Designing a minibinder against a Planctomycetaceae thioesterase

The target is a thioesterase from a Planctomycetaceae bacterium, and the starting design is a 94-residue minibinder. All structures and outcomes here come from a computational model and remain untested by experiment.

Target sequence: MQSPPRVTTSHQRQFTVAAEDLVSLSPGQLDPVFSTPRLIWHVEETALELLGRYVDDDEVSVGVTVDVAHVAAALQGQEVVCEAQVVHVDGPTVVFHVEARENDRLLLSGVHRRRVVRTARLQNQLERLKNR

Starting design: MLEKLIKKVIKEFKKILKEIKKLFPDKKLHVNEFLNENDGSGFLDEPYLQADFVVYSDDGDISFLFRFFADDGKIKLLGIESNDKGKKFEFKLK

Co-folded model of the target and the binder:
């Protein structure tokens, strides 16, 4: 990255909980709820979009770690806002504080680490994987 | 409310901040904090605090992330992320 993001740089995504976001924990007893992996997907997408403004044309970022607590349920049709804020930058590594809220109700919070890599380097790795 | 845990964590973080200021006396440093409080009334039934503290310089040269977890009056430092220009920073809870 020629110009990495500063600490405090932030980005938000708003979305409505959709059918593909749900898990049925107890069919017949419980309504389907927003699943943890889908909420993490939206959180990663928020950080990916933020970092996409700073990567060079020959770069992409990959997720490295996700360390979050999912603390409340959400239902289909509810609106959720994900926020990612840069909290640490070390060369190609960027760490985000991430959270998701339905109105003022916290659904998830924690940190997400991404690493910026050259697209060509990743492309070569994928070609080797294809040719195993 | 987890006021006692918050006060303890902030006290421990202030010790860390003092040491960082010694290492970088010429830097203008800022602090952000993220407090995730669980009072035991919701999804997770045990009271706890997870606190993240960010220290960063205006010039973007250094940044630190300190992650704390606190419950039952005990504090644990879960991890440190640091970009400190090769000055080895270490901190341990007593």

The binder lays its four-stranded sheet against a site made mostly of target strands. Binder residues Phe34, Val54 and Leu65 gather around the target's Val87, while Tyr56 rests on target Val7 and Thr8, and Phe43 on the stretch from His70 to Ala72. The binder's Asn36, Ser63 and Asn83 hydrogen-bond to the target's Ser109, His88 and Val89 backbone, respectively. Salt bridges join binder Arg67 to target Asp67, and binder Glu81 to target Arg113.

Each candidate makes one replacement in the best design so far, called the parent, and is compared with it.

1. What does L65F do on the binder's third strand? Predicted binding is reduced. Leu65 sits against the target's Val87, and phenylalanine keeps that contact while also reaching Val111. The added contact does not explain the result, though a rigid ring may fit this spot less comfortably than leucine. The starting design remains the parent.

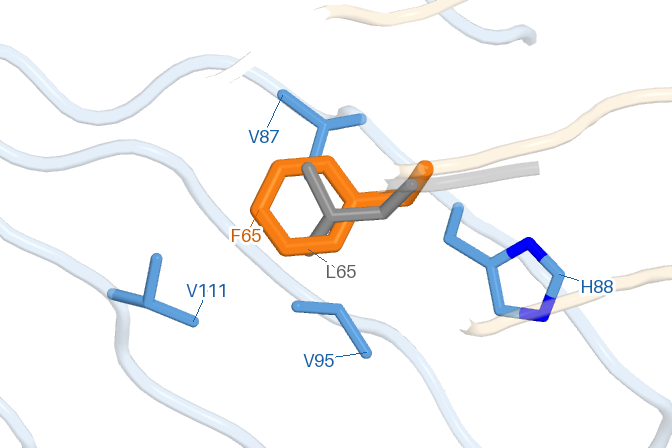
L65F beside target Val87, His88, Val95 and Val111, with the old side chain in gray, the new one in orange and target residues in blue. Dashes in these pictures mark polar contacts in a single prediction; only those that persist from model to model count as bonds in the text.

2. How does D52Y, on the second strand, fare? Predicted affinity rises. Asp52 only grazes the target's His97 and Val111, whereas tyrosine packs against both, and an aromatic ring probably covers this patch better than a short, charged side chain. Nearby, binder Asn36 gains a hydrogen bond to target His97 and binder Leu65 meets target His88, although binder Asn83 loses its backbone hydrogen bond. This candidate becomes the parent.

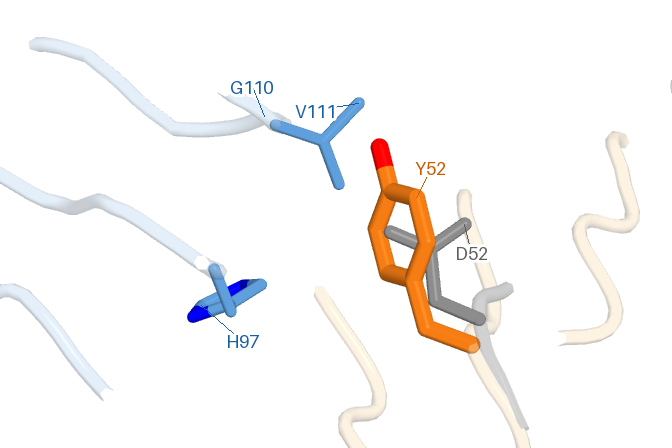
D52Y with target His97, Gly110 and Val111.

3. What follows from S63T, which adds a methyl group on the third strand? The candidate is a poorer predicted binder. Threonine keeps serine's hydrogen bond to the target's His88, but binder Leu65 loses its contact with that histidine. The branched side chain may disturb the local fit, and Ser63 stays.

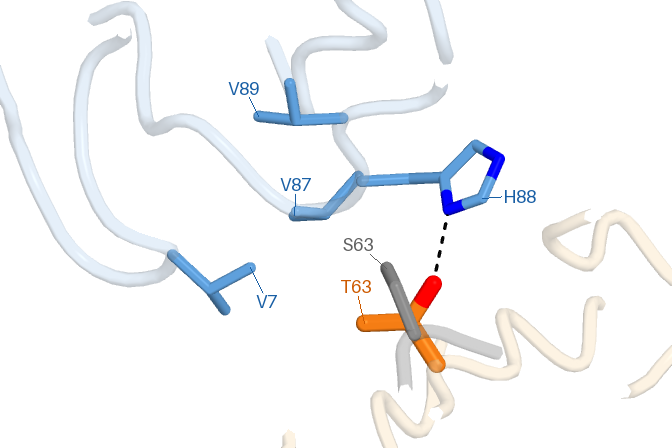
S63T with target Val7, Val87, His88 and Val89.

4. Next door, what about F64E? Predicted binding is essentially unchanged. Phe64 only brushes the target's Val87 and His88, and glutamate only brushes His88. Gains elsewhere, including a salt bridge from binder Lys85 to target Asp90, come with lost packing between binder Phe43 and target His70. Position 64 seems to contribute little directly, and the parent is kept.

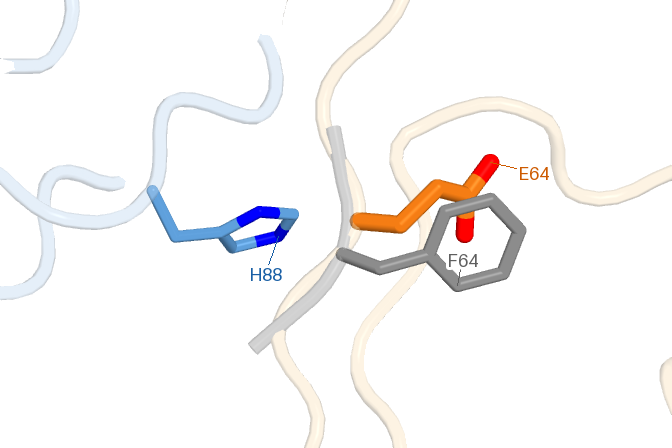
F64E near target His88.

5. What happens when E81Q removes a charge from the fourth strand? This candidate is less likely to bind, by the model. Glu81 lies against the target's His88 and forms a salt bridge with Arg113. Glutamine is similar in size but neutral, and makes only glancing contact with either. The lost charge pair is the likely cause, perhaps compounded by binder Leu65 and Asn83 losing their packing. Glu81 is retained.

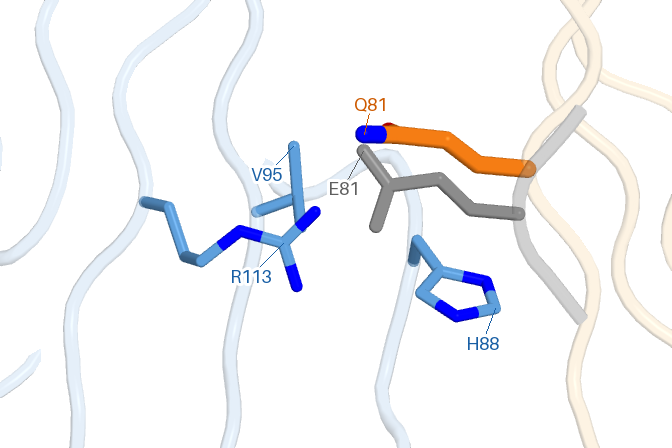
E81Q with target His88, Val95 and Arg113.

6. And if R67D reverses a charge on the third strand? Predicted affinity falls. The binder's Arg67 forms a salt bridge with the target's Asp67, which happens to share its number. The replacement puts two negative charges close together, presumably turning attraction into repulsion. The arginine stays.

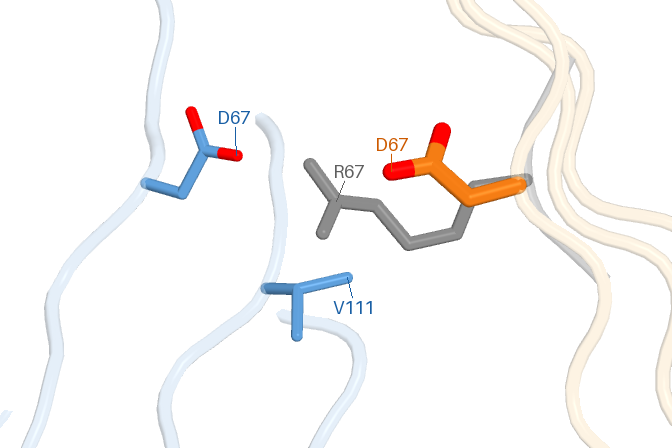
R67D with target Asp67 and Val111.

7. Back on the fourth strand, what does E81A do? The result is expected to be a weaker binder. Alanine still packs against the target's His88, but the salt bridge to Arg113 is gone, as is binder Asn36's hydrogen bond to target His97. Glutamine and alanine differ in size yet both lack the charge, which suggests that charge is what matters here. Glu81 remains.

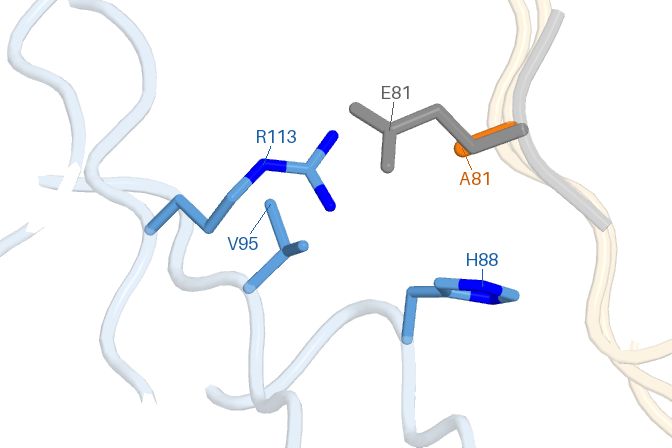
E81A with target His88, Val95 and Arg113.

8. How does the first strand take N32V? Predicted binding is reduced. Asn32 lightly touches the target's Thr8 and Gln85, while valine skims only Thr8, and binder Leu65 loses contact with target His88. These shifts are modest, but a polar side chain may be the better neighbor for threonine and glutamine. The parent stands.

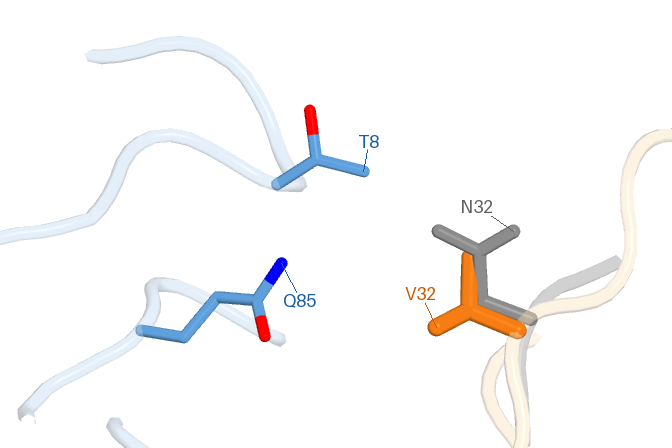
N32V near target Thr8 and Gln85.

9. Further along that strand, what comes of N36S? The model makes this candidate less likely to bind. Asn36 hydrogen-bonds to the target's His97 and Ser109 and also packs against the latter. Serine keeps only the hydrogen bond to Ser109, probably because it is too short to span both partners. It is not carried forward.

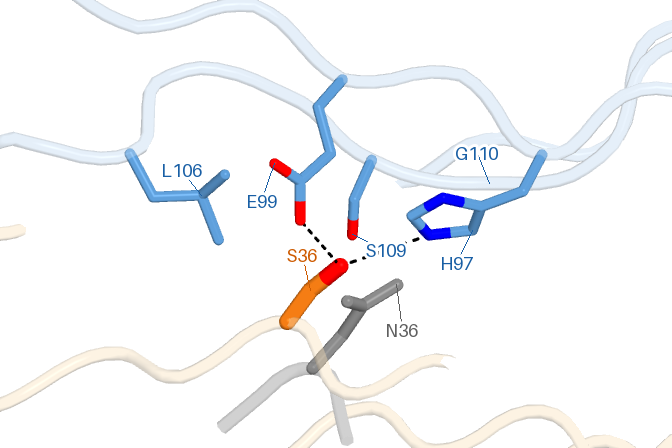
N36S with target His97, Glu99, Leu106, Ser109 and Gly110.

10. What is the effect of S82N on the fourth strand? Predicted affinity drops. Serine and asparagine alike make only faint contact with the target's His88 and Asp90, so the contacts offer no explanation. Ser82 is kept.

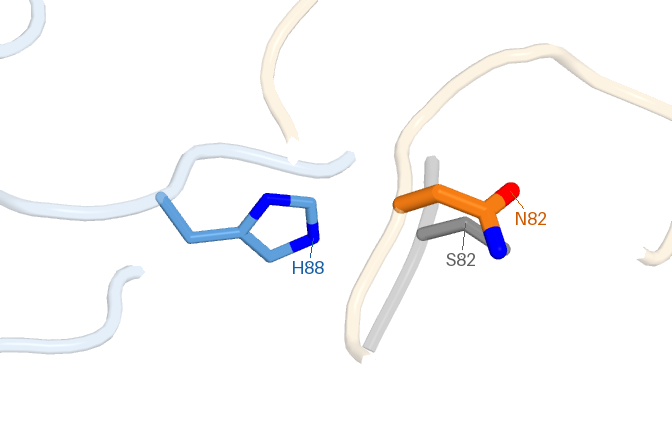
S82N near target His88.

11. What if N36L puts a hydrophobic side chain on the first strand? Predicted binding is sharply reduced, and the model can no longer place the binder with confidence. Leucine is close to asparagine in size but cannot make its hydrogen bonds to the target's His97 and Ser109. Leaving those groups without a partner is a plausible cause, though the uncertain structure cannot confirm it. The parent is unchanged.

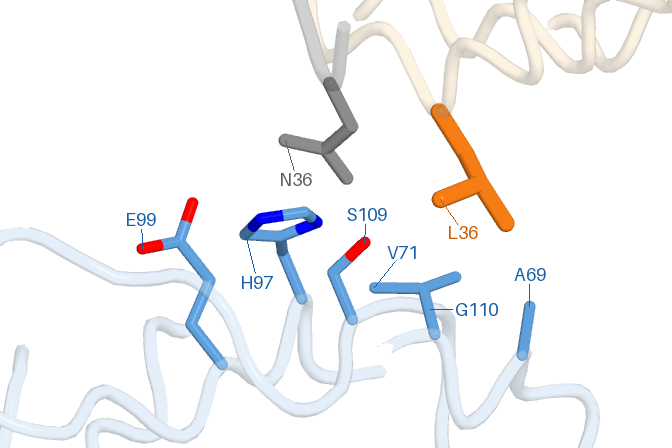
N36L with target Ala69, Val71, His97, Glu99, Ser109 and Gly110.

12. What does G60N bring to the loop between the second and third strands? Predicted binding is improved. Gly60 has no consistent contact with the target, whereas asparagine hydrogen-bonds to the backbone of target Pro5 and Val7 and lies against Arg6. Binder Ser63 also gains a hydrogen bond to the backbone of target Val89. The amide appears to give this loop a hold on the target's N-terminal segment, and the candidate becomes the parent.

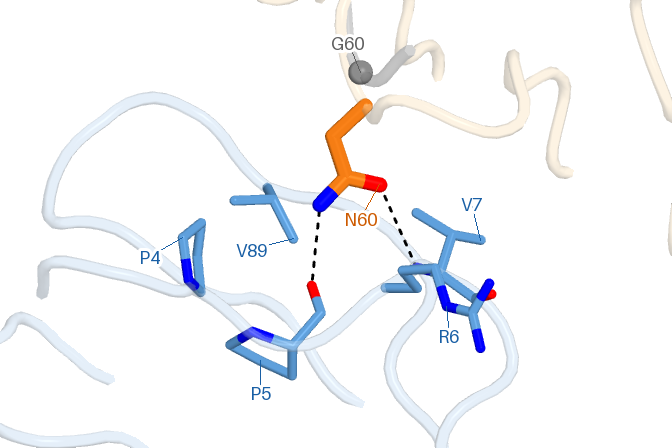
G60N with target Pro4, Pro5, Arg6, Val7 and Val89.

13. How does N32L play out on the first strand? It is expected to be a much weaker binder. Leucine packs against the target's Thr8, which asparagine only grazes, but the hydrogen bonds from binder Asn60 and Ser63 to the target backbone disappear. The larger side chain may push this part of the binder out of position. Together with the valine result, this suggests that hydrophobic residues suit the spot poorly. Asn32 stays.

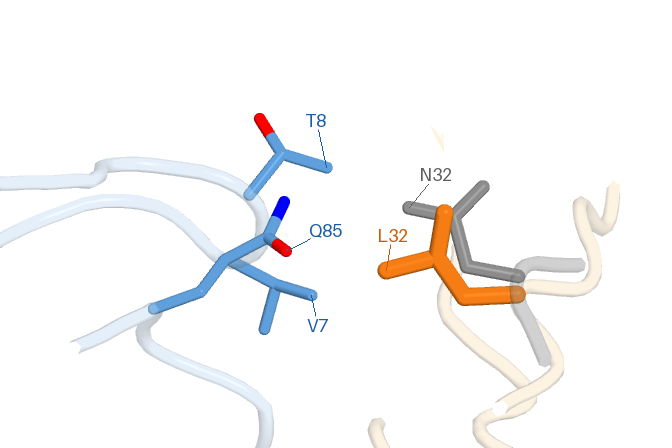
N32L with target Val7, Thr8 and Gln85.

14. On the same strand, what does N36D change? This candidate is a better predicted binder. Aspartate preserves asparagine's hydrogen bonds to the target's His97 and Ser109 and now packs against both. It has nearly the same shape, and its carboxylate may accept hydrogen bonds more strongly. That fits the serine and leucine results, since neither offers both the reach and the polarity. Asp36 joins the parent.

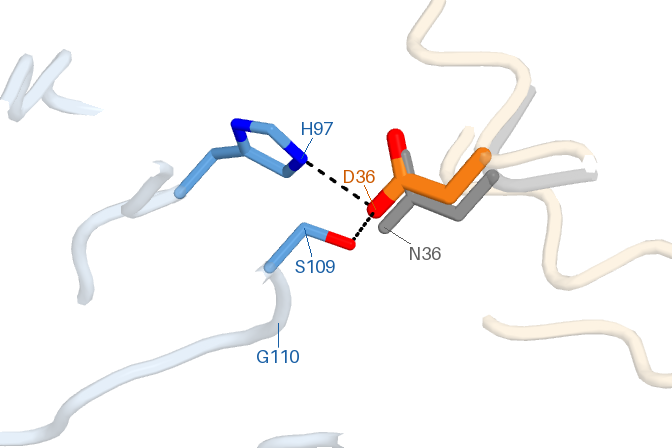
N36D with target His97, Ser109 and Gly110.

15. What about D58E, which lengthens an acidic side chain in a binder loop? Predicted affinity holds about level. Both residues make only slight contact with the target's Arg6. Binder Asn60 loses its hydrogen bonds to target Pro5 and Val7 at no clear cost, so those bonds alone may not explain the outcomes of G60N and N32L. Asp58 is kept.

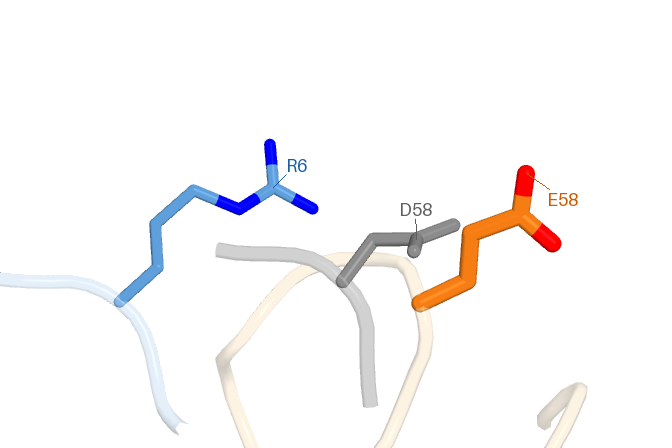
D58E near target Arg6.

16. Does I75V, on the fourth strand, make a difference? Predicted binding is about the same. Neither isoleucine nor the slightly smaller valine makes lasting contact with the target, so there is probably little at stake for the interface. The parent keeps Ile75.

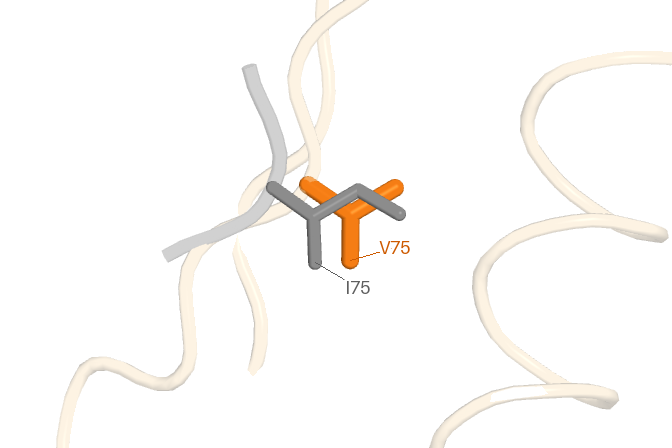
I75V, with no target residue close enough to be drawn.

The best design overall is candidate 14, which carries D52Y+G60N+N36D. It is expected to be a much stronger binder than the starting design, and its interface is modelled with confidence.

Final design: MLEKLIKKVIKEFKKILKEIKKLFPDKKLHVNEFLDENDGSGFLDEPYLQAYFVVYSDDNDISFLFRFFADDGKIKLLGIESNDKGKKFEFKLK

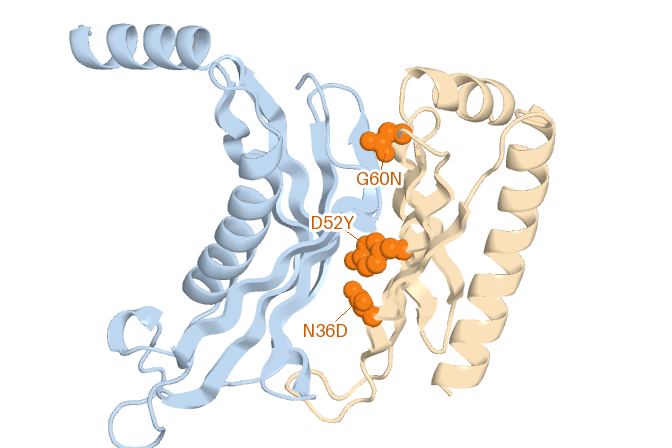
The whole final complex, with the target in pale blue, the binder in pale orange and the side chains that differ from the start as orange spheres.

So what does this target want from a binder? The predictions favor a hydrophobic center around its Val87, supplied by binder Phe34, Val54 and Leu65, with an aromatic residue at position 52 covering target His97, Gly110 and Val111. Binder Phe43 and Tyr56 add packing on the flanks, although neither they nor Phe34 and Val54 are varied here.

Around that center, the model prefers closely matched polar groups. Binder position 36 does best with aspartate, which spans target His97 and Ser109. Asparagine at 60 reaches the target's N-terminal backbone, and serine at 63 serves its His88 and Val89. Asparagine is also preferred at 32, where it hydrogen-bonds to target Gln85 in the final model. Charges should be complementary, with a positive residue at 67 facing target Asp67 and a negative one at 81 facing target Arg113.

The predictions argue against hydrophobic side chains at binder positions 32 and 36, leucine above all, and against shortening 36, neutralizing 81 or reversing the charge at 67. They also disfavor the bulkier replacements tried at 63, 65 and 82, while 58, 64 and 75 tolerate the changes tested. More contact is no guarantee of better predicted binding, and the model favors side chains that match the target in both shape and chemistry.